Replacements in an antibody Fv against a Clostridioides difficile sensory transduction regulator

The surface that this antibody Fv covered on its target, a sensory transduction regulator from Clostridioides difficile, was largely helical, with a stretch of strand and an adjoining loop alongside. It presented a mixture of hydrophobic, amide and charged side chains.

Target sequence: MNELQTKKDLIIETLKDFNLIDSFKIDELKSSRTIAFKAVHNLEKSKGIVFLIINETVYSTASIYFATLENVSKKENVLDLINNLNLEYKGFKYFINRENEIGVQISYIADSKSFNAELFINIFQAMYQTLVDETYSKFIEII

Starting Fv: VH: QVQLVQSGAEVKKPGASVKVSCKAFGYTFTGFKMHWVRQAPGQGLEWVGWIFQYNGDTNYAQKFQGRVTMTRDTSISTAYMELSRLRSDDTAVYYCARSISIFQALDIWGQGTMVTVSS VL: DIQMTQSPSSVSASVGDRVTIACRASESTFTPLNWYQQRPGKAPQLLIYADSKLQSGVPSRFSGSGSGTDFTLTINSLQPEDFATYYCQQYYNRRLTFGGGTKLEIK

Predicted starting complex, target first:
Amino acid sequence: MNELQTKKDLIIETLKDFNLIDSFKIDELKSSRTIAFKAVHNLEKSKGIVFLIINETVYSTASIYFATLENVSKKENVLDLINNLNLEYKGFKYFINRENEIGVQISYIADSKSFNAELFINIFQAMYQTLVDETYSKFIEII
Amino acid sequence: QVQLVQSGAEVKKPGASVKVSCKAFGYTFTGFKMHWVRQAPGQGLEWVGWIFQYNGDTNYAQKFQGRVTMTRDTSISTAYMELSRLRSDDTAVYYCARSISIFQALDIWGQGTMVTVSS
Amino acid sequence: DIQMTQSPSSVSASVGDRVTIACRASESTFTPLNWYQQRPGKAPQLLIYADSKLQSGVPSRFSGSGSGTDFTLTINSLQPEDFATYYCQQYYNRRLTFGGGTKLEIK
Repeated sequence: MNELQTKKDLIIETLKDFNLIDSFKIDELKSSRTIAFKAVHNLEKSKGIVFLIINETVYSTASIYFATLENVSKKENVLDLINNLNLEYKGFKYFINRENEIGVQISYIADSKSFNAELFINIFQAMYQTLVDETYSKFIEII
Repeated sequence: QVQLVQSGAEVKKPGASVKVSCKAFGYTFTGFKMHWVRQAPGQGLEWVGWIFQYNGDTNYAQKFQGRVTMTRDTSISTAYMELSRLRSDDTAVYYCARSISIFQALDIWGQGTMVTVSS
Repeated sequence: DIQMTQSPSSVSASVGDRVTIACRASESTFTPLNWYQQRPGKAPQLLIYADSKLQSGVPSRFSGSGSGTDFTLTINSLQPEDFATYYCQQYYNRRLTFGGGTKLEIK
């Protein structure tokens, strides 16, 4: 039984029900047995890049890259904001990577029998709405 | 089947309050915003506000600030809009509508609730 | 503070005609522009999202285009069911804004 294909089909069905399916391109990475759903969309002052990543582990992730830090003198301010937001939000992980790209991620932990694609996509949508309405502007103001 | 079902028409006198309900079917309620949009007879669409079902956060159009309260009951997948101190120019059809997070688009609408305010 | 201006406010056309409806935003943002169709006596329905993407079930005679501040909705080969009012919409700064609407009437 192909558990990865089952997860993929469930996410596709959920994205159809949420009217999101046409926004995503699907890449299958056979060597790592990973499926990536990618979308690019506009935020208020930049582009956002969304990744939904599934594999055969218990971990599935949703990530949004929404800004790049160009003025490195502001990095301590960004790190302080990230820490404060991570203290405030239980399920969302804000981060800045080695390429100075700023993002937010959730991890959804489920075995193959308990995998609930609707819950996964619902939590991703909650993270996206929180970004758009609450936290995006805080990053834009300090970078 | 995904749908939003609103409470029935209301007739109110000036100065009263009205509370309209919007029950969601066929999707997980808490991941979406619910917008309220009204339309006076012969007029265009007017945004009243939104409630984020995840945490209950709200934002109201300035015109309604102080008179509107939006709430939800997640246990029955129902959103509410209460408008107080009604005036005759609040006569309108009131719609609830779910938004898609990525595009901020209202993809599912309720059937509308006519609220008539007359003395 | 986005204001959305639609033009024309009304248009008369015949079945089979091509119609174009414009929506202008008061300032340029990256935010998506969405279009709605409202038939008489009915709730609005999402028609086009993210500037140009058709909602499921919408006929291919509908198309959206534009960017920045200037957006258009085009209907090729009008059908009787297309006589309705059309609204554009954006969401910016935690607020949702509609255009004033364009009423499409049968000639």

All structures and binding outcomes were computed from a model of the interface, and none was measured. Binder residues carry HC or LC for the heavy or light chain, and numbering is sequential along each chain rather than by an antibody scheme. Each mutant was compared with the parent, meaning the best design up to that point.

HC F32S/F52Y probably left the binder holding the target far less tightly. In the parent, HC F32 lay against target F18 and Q125, and HC F52 against target A126 and Q129. Serine removed one ring and tyrosine added a hydroxyl to the other. Either could have disturbed the packing, but the mutant gave no reliable pose, and neither replacement was tried alone.

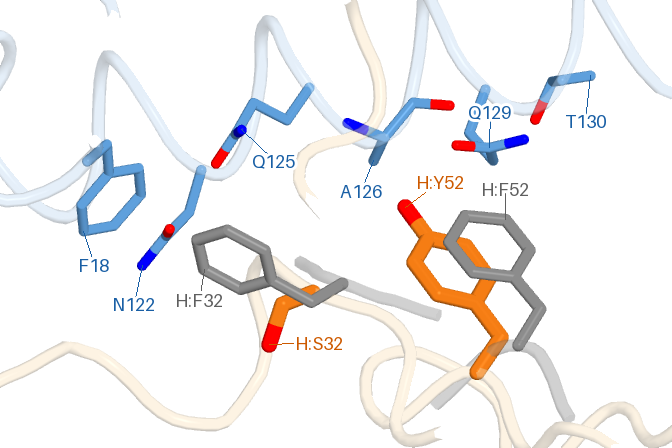
HC F32S/F52Y near target F18, Q125, A126 and Q129, with old side chains in gray, new ones in orange and target residues in blue. Only one of the repeated predictions is pictured each time, with dashes for its possible hydrogen bonds; the text goes by what most predictions agree on, which may be fewer bonds.

With HC I102R in place, the target was expected to be held much more weakly. This CDR-H3 isoleucine sat among target L20, F24, H41, F124 and Y128, and its backbone hydrogen bonded to Y128. The mutant could not be placed with confidence, but burying a charge in such hydrophobic surroundings would plausibly be costly.

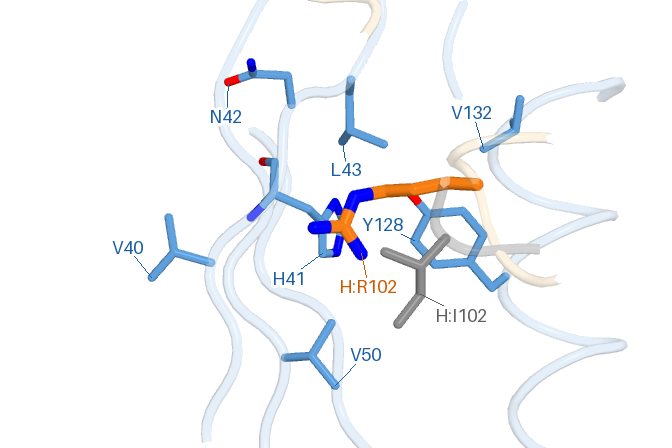
HC I102R laid onto the parent's pose, near target H41, V50, Y128 and V132.

Under LC T31I, predicted affinity went down sharply. The threonine, in CDR-L1, rested against target E44. Isoleucine kept the branched shape but added bulk and gave up the hydroxyl, perhaps a poor trade beside a charged loop residue. Its own contacts remained uncertain.

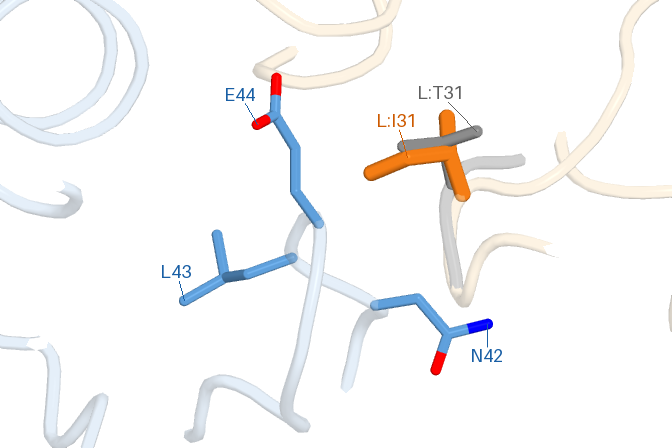
LC T31I laid onto the parent's pose, beside target N42, L43 and E44.

The computed consequence of HC W50R was weakened binding. The CDR-H2 tryptophan leaned on target D133, so arginine might have seemed a natural salt-bridge partner, yet no dependable pose emerged. HC K33 already paired with that aspartate and LC R94 touched it, so another positive charge may have crowded the site.

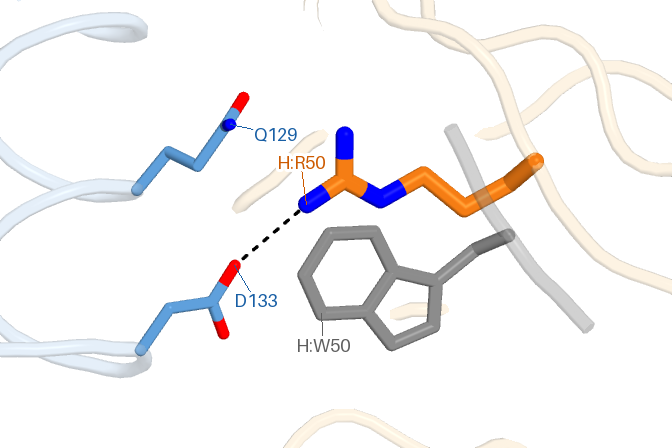
HC W50R with target Q129 and D133.

The HC S101N mutant, modelled with the target, was seemingly a far weaker binder. The CDR-H3 serine hydrogen bonded to target Q125 through both backbone and side chain, and fitted closely against Q125, Y128 and Q129. Asparagine can form hydrogen bonds too, but it may have been too large for this spot on the helix. No trustworthy structure was available to check this.

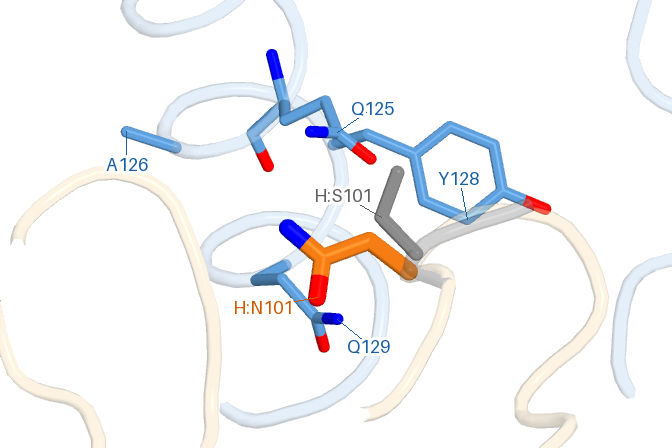
HC S101N laid onto the parent's pose, near target Q125, Y128 and Q129.

LC K53P probably loosened the binder's grip a great deal. The CDR-L2 lysine only grazed target D22 and S23, and the mutant had no well-defined pose, so direct contacts did not explain so large an effect. Proline removed a positive charge and may also have strained the loop.

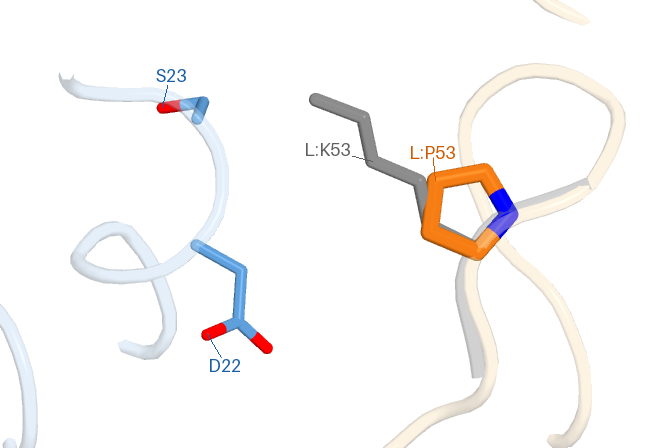
LC K53P with target D22 and S23.

Had LC K53Y been adopted, the predicted hold on the target would also have been far weaker. Tyrosine lacks proline's backbone constraint, yet this mutant could not be positioned reliably either. Both replacements removed the charge near target D22, which suggested that a longer-range attraction mattered despite the faint contact.

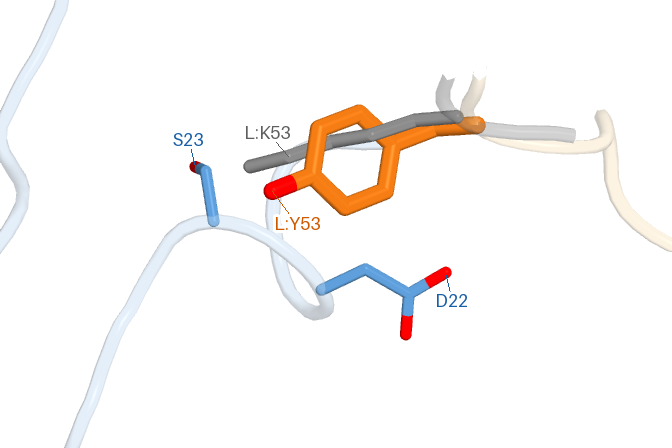
LC K53Y with target D22 and S23.

Under LC N93D, computed affinity fell steeply. The CDR-L3 asparagine used its backbone to hydrogen bond to target E44. Aspartate could in principle have kept that bond, but it brought a negative charge close to the glutamate. Repulsion was a reasonable inference, though the mutant's geometry was unresolved.

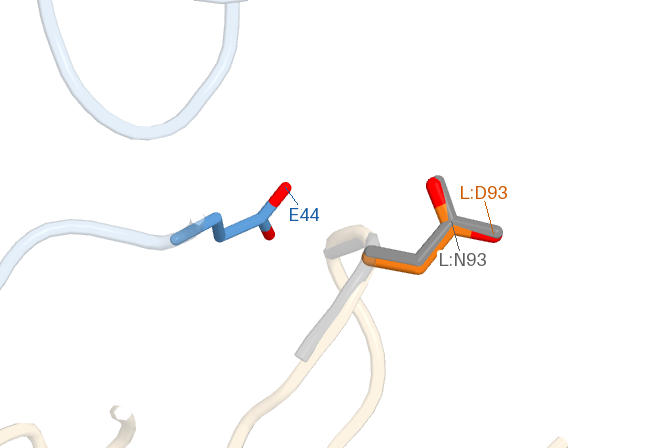
LC N93D beside target E44.

The predicted result of HC Q104N was greatly weakened binding. The CDR-H3 glutamine only brushed target Y128, Q129 and V132, and asparagine offered the same amide on a shorter arm. With no credible pose for the mutant, those slight contacts left the loss unexplained.

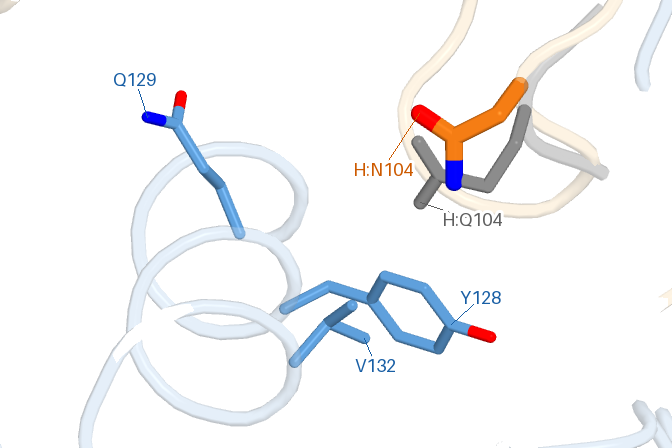
HC Q104N with target Y128, Q129 and V132.

Modelled in complex, HC G31Q/I100S appeared to be a much weaker binder. The backbone of HC G31 had hydrogen bonded to target N122, and HC I100 had covered target L20. Glutamine may have crowded a close backbone approach, while serine gave up hydrophobic surface. The new contacts were uncertain, and the two effects could not be separated.

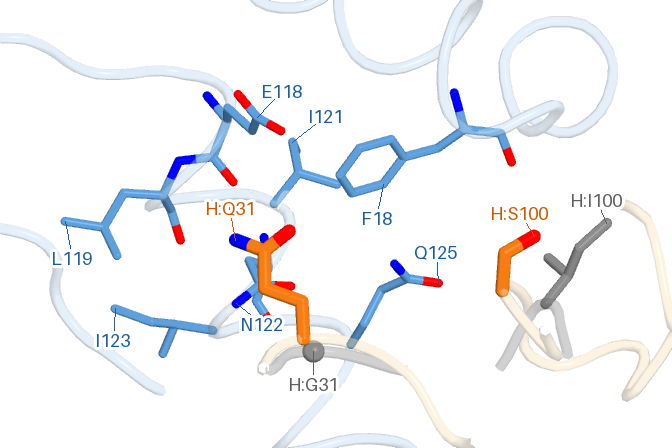
HC G31Q/I100S laid onto the parent's pose, with target F18, E118, N122 and Q125.

HC D107E probably made the Fv bind far less tightly. The aspartate, in CDR-H3, hydrogen bonded to target N19. Glutamate preserved the charge, so its extra length was the likely problem, perhaps carrying the carboxylate past its partner. The model did not settle where it went.

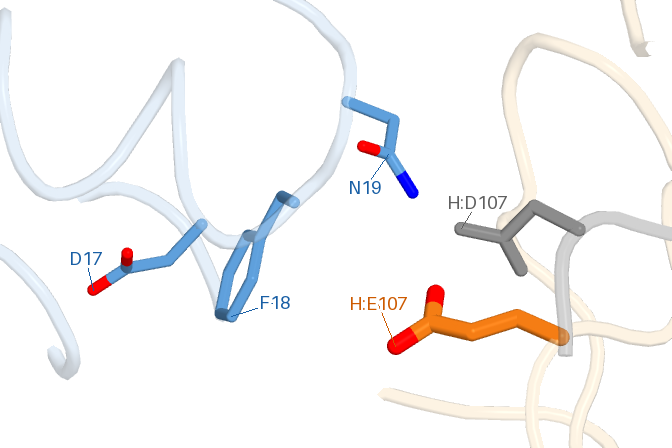
HC D107E with target D17, F18 and N19.

With HC I102M in place, the target was expected to be held far more tightly, and this mutant became the parent. Methionine kept the contacts with target L20, F24, F124 and Y128, although the contact with H41 and the backbone hydrogen bond to Y128 disappeared. New partners therefore did not explain the gain. A flexible, unbranched side chain may simply have fitted the hydrophobic cluster better. Arginine, also long and flexible, had fared badly here, which suggested that reach helped only when the side chain stayed nonpolar.

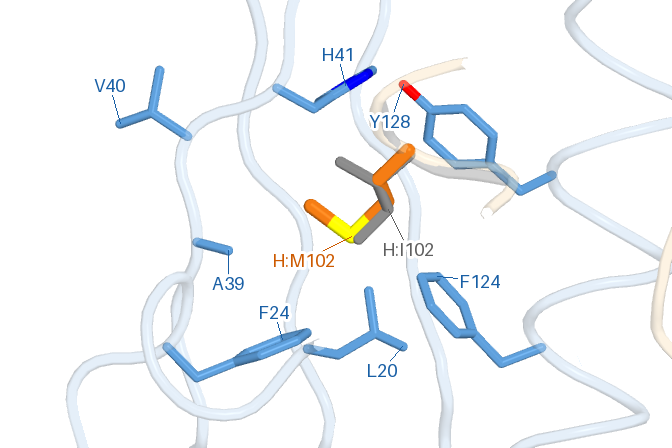
HC I102M among target L20, F24, H41, F124 and Y128.

Under HC R98K/F103L, predicted affinity dropped far below that of the new parent. HC R98 had lightly touched target D17, F18 and N19, while HC F103 lay against target L20 and S23. Both CDR-H3 replacements kept their chemical class, yet the mutant had no convincing pose. Shape may have mattered at either position or at both.

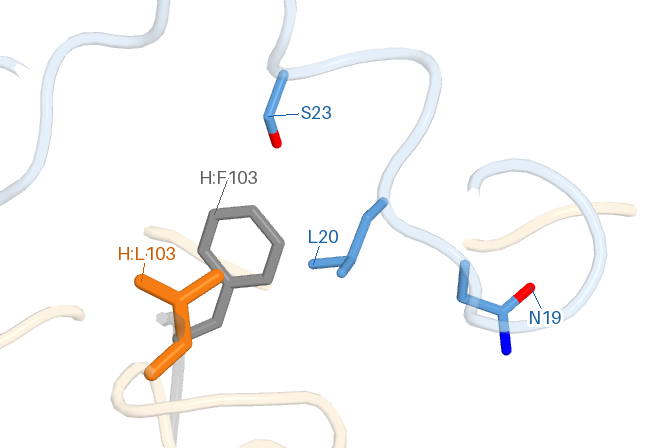
HC F103L laid onto the parent's pose, near target N19, L20 and S23.

The computed consequence of HC A105F/LC F30S was strengthened binding, and both replacements were carried forward. LC F30 had spread across target E44, K45, S46 and K47. Serine gave up that packing, kept the backbone-to-backbone hydrogen bond with E44, and added hydrogen bonds to the backbone of target L43 and E44. A small hydroxyl plausibly suited this polar loop better than a ring did.

HC position 105 made no lasting target contact as alanine or phenylalanine, but it might have influenced the shape of CDR-H3, so the serine could not be given the credit. Elsewhere, HC T28 traded its hydrogen bonds and packing with target E118 for contact with target F18, while HC W50 reached target Q129 and HC F52 reached target Q125.

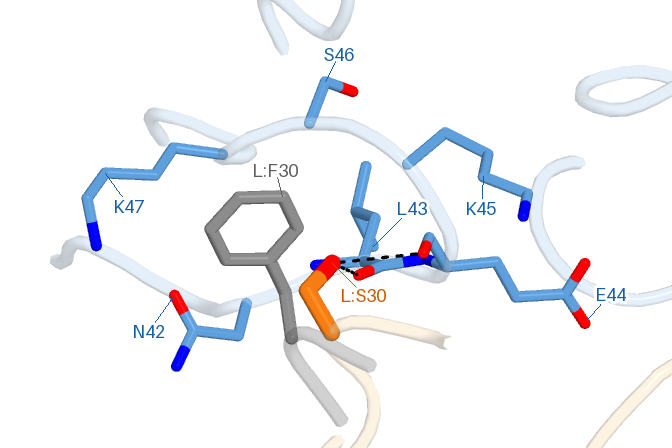
LC F30S beside the target segment from N42 to K47.

The HC W50S mutant, modelled with the target, seemed about the same as a binder, and the parent was kept. The tryptophan's contact with target Q129 vanished, and serine made no steady contact of its own. HC S101 moved its hydrogen bond from the backbone of target Q125 to the side chain, LC T31 gained contact with target L43, and LC Y91 stopped packing against target D133. The large ring thus appeared dispensable. This hinted that HC W50R, although made in an earlier parent, had suffered from arginine's presence more than from tryptophan's absence.

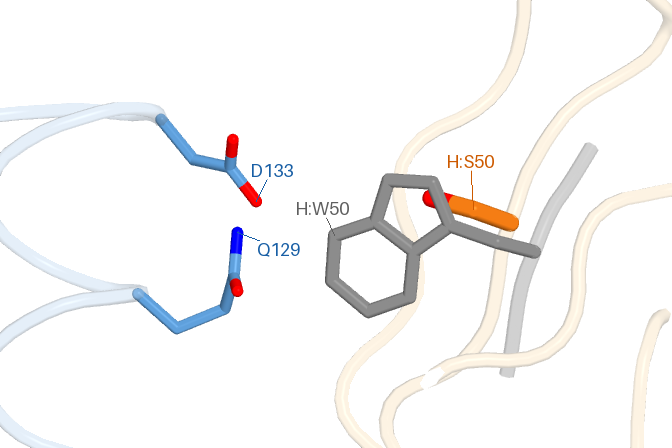
HC W50S with target Q129 and D133.

HC N55L/Q104T probably left the target less tightly bound. In CDR-H2, leucine turned a glancing contact with target A126 into real packing, while in CDR-H3, threonine lost the glutamine's light touch on target Q129. HC F52 came away from target Q125, LC T29 lost its hydrogen bond to the backbone of target E44, and HC S101 again switched to the side chain of target Q125. A local gain in packing was thus no guide to the whole interface. The loss agreed with that of HC Q104N, but the leucine could also have contributed.

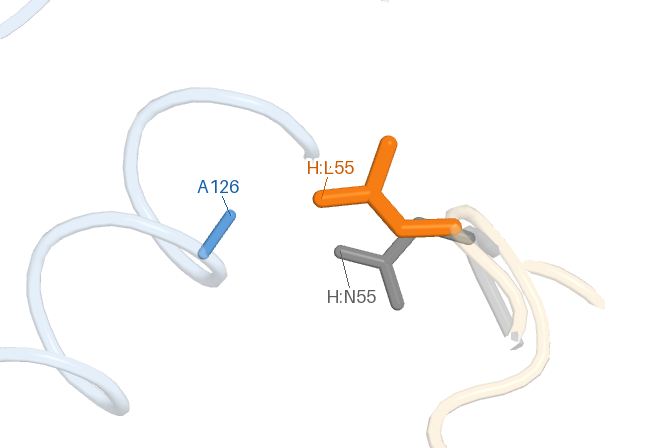
HC N55L beside target A126.

Had HC Y54E been adopted, the target would have been held more weakly, according to the prediction. The CDR-H2 tyrosine rested on target N122, whereas glutamate found no steady partner. HC T28 left target F18 and regained hydrogen bonds to target E118, HC K33 exchanged its hydrogen bond to target Q129 for a salt bridge with target D133, and HC G31 lost its backbone hydrogen bond to target Q125. The new polar contacts apparently did not make up for what was lost.

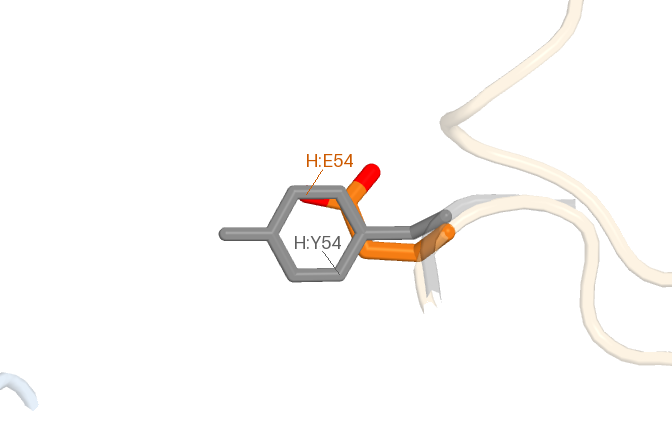
HC Y54E with the parent laid onto the mutant's pose, and no target residue close enough to be drawn.

The best design overall carried HC I102M/A105F and LC F30S. It was predicted to bind far better than the starting Fv, with moderate confidence in its modelled interface.

Final Fv: VH: QVQLVQSGAEVKKPGASVKVSCKAFGYTFTGFKMHWVRQAPGQGLEWVGWIFQYNGDTNYAQKFQGRVTMTRDTSISTAYMELSRLRSDDTAVYYCARSISMFQFLDIWGQGTMVTVSS VL: DIQMTQSPSSVSASVGDRVTIACRASESTSTPLNWYQQRPGKAPQLLIYADSKLQSGVPSRFSGSGSGTDFTLTINSLQPEDFATYYCQQYYNRRLTFGGGTKLEIK

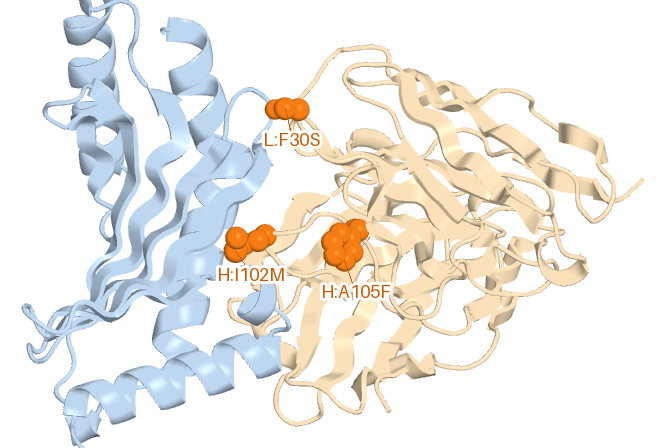
The whole final complex, with the target in pale blue, the binder in pale orange, and HC M102, HC F105 and LC S30 as orange spheres.

Taken together, the predictions favored a nonpolar CDR-H3 contact surrounded by closely fitted polar ones. HC position 102 did best as methionine, which in the final model lay against target L20, H41, F124 and Y128, with hydrophobic HC I100 and F103 nearby and a small serine at HC 101 bonding to target Q125. The rings of HC F32, F52 and Y54 covered the neighboring helical surface, though only Y54 was tested alone, while HC position 50 tolerated serine. On the light chain, the predictions favored small polar residues at LC 30 and 31 against the loop around target E44, the serine having come together with HC F105. LC Y91 and R94, never varied, engaged target D133, and the arginine also paired with target E134.

The predictions argued against arginine at HC 102 or 50, acidic residues at LC 93 or HC 54, isoleucine at LC 31, and removal of the lysine at LC 53. They also discouraged seemingly mild changes in side-chain length at HC S101, Q104 and D107, where similar chemistry was not enough to preserve predicted binding.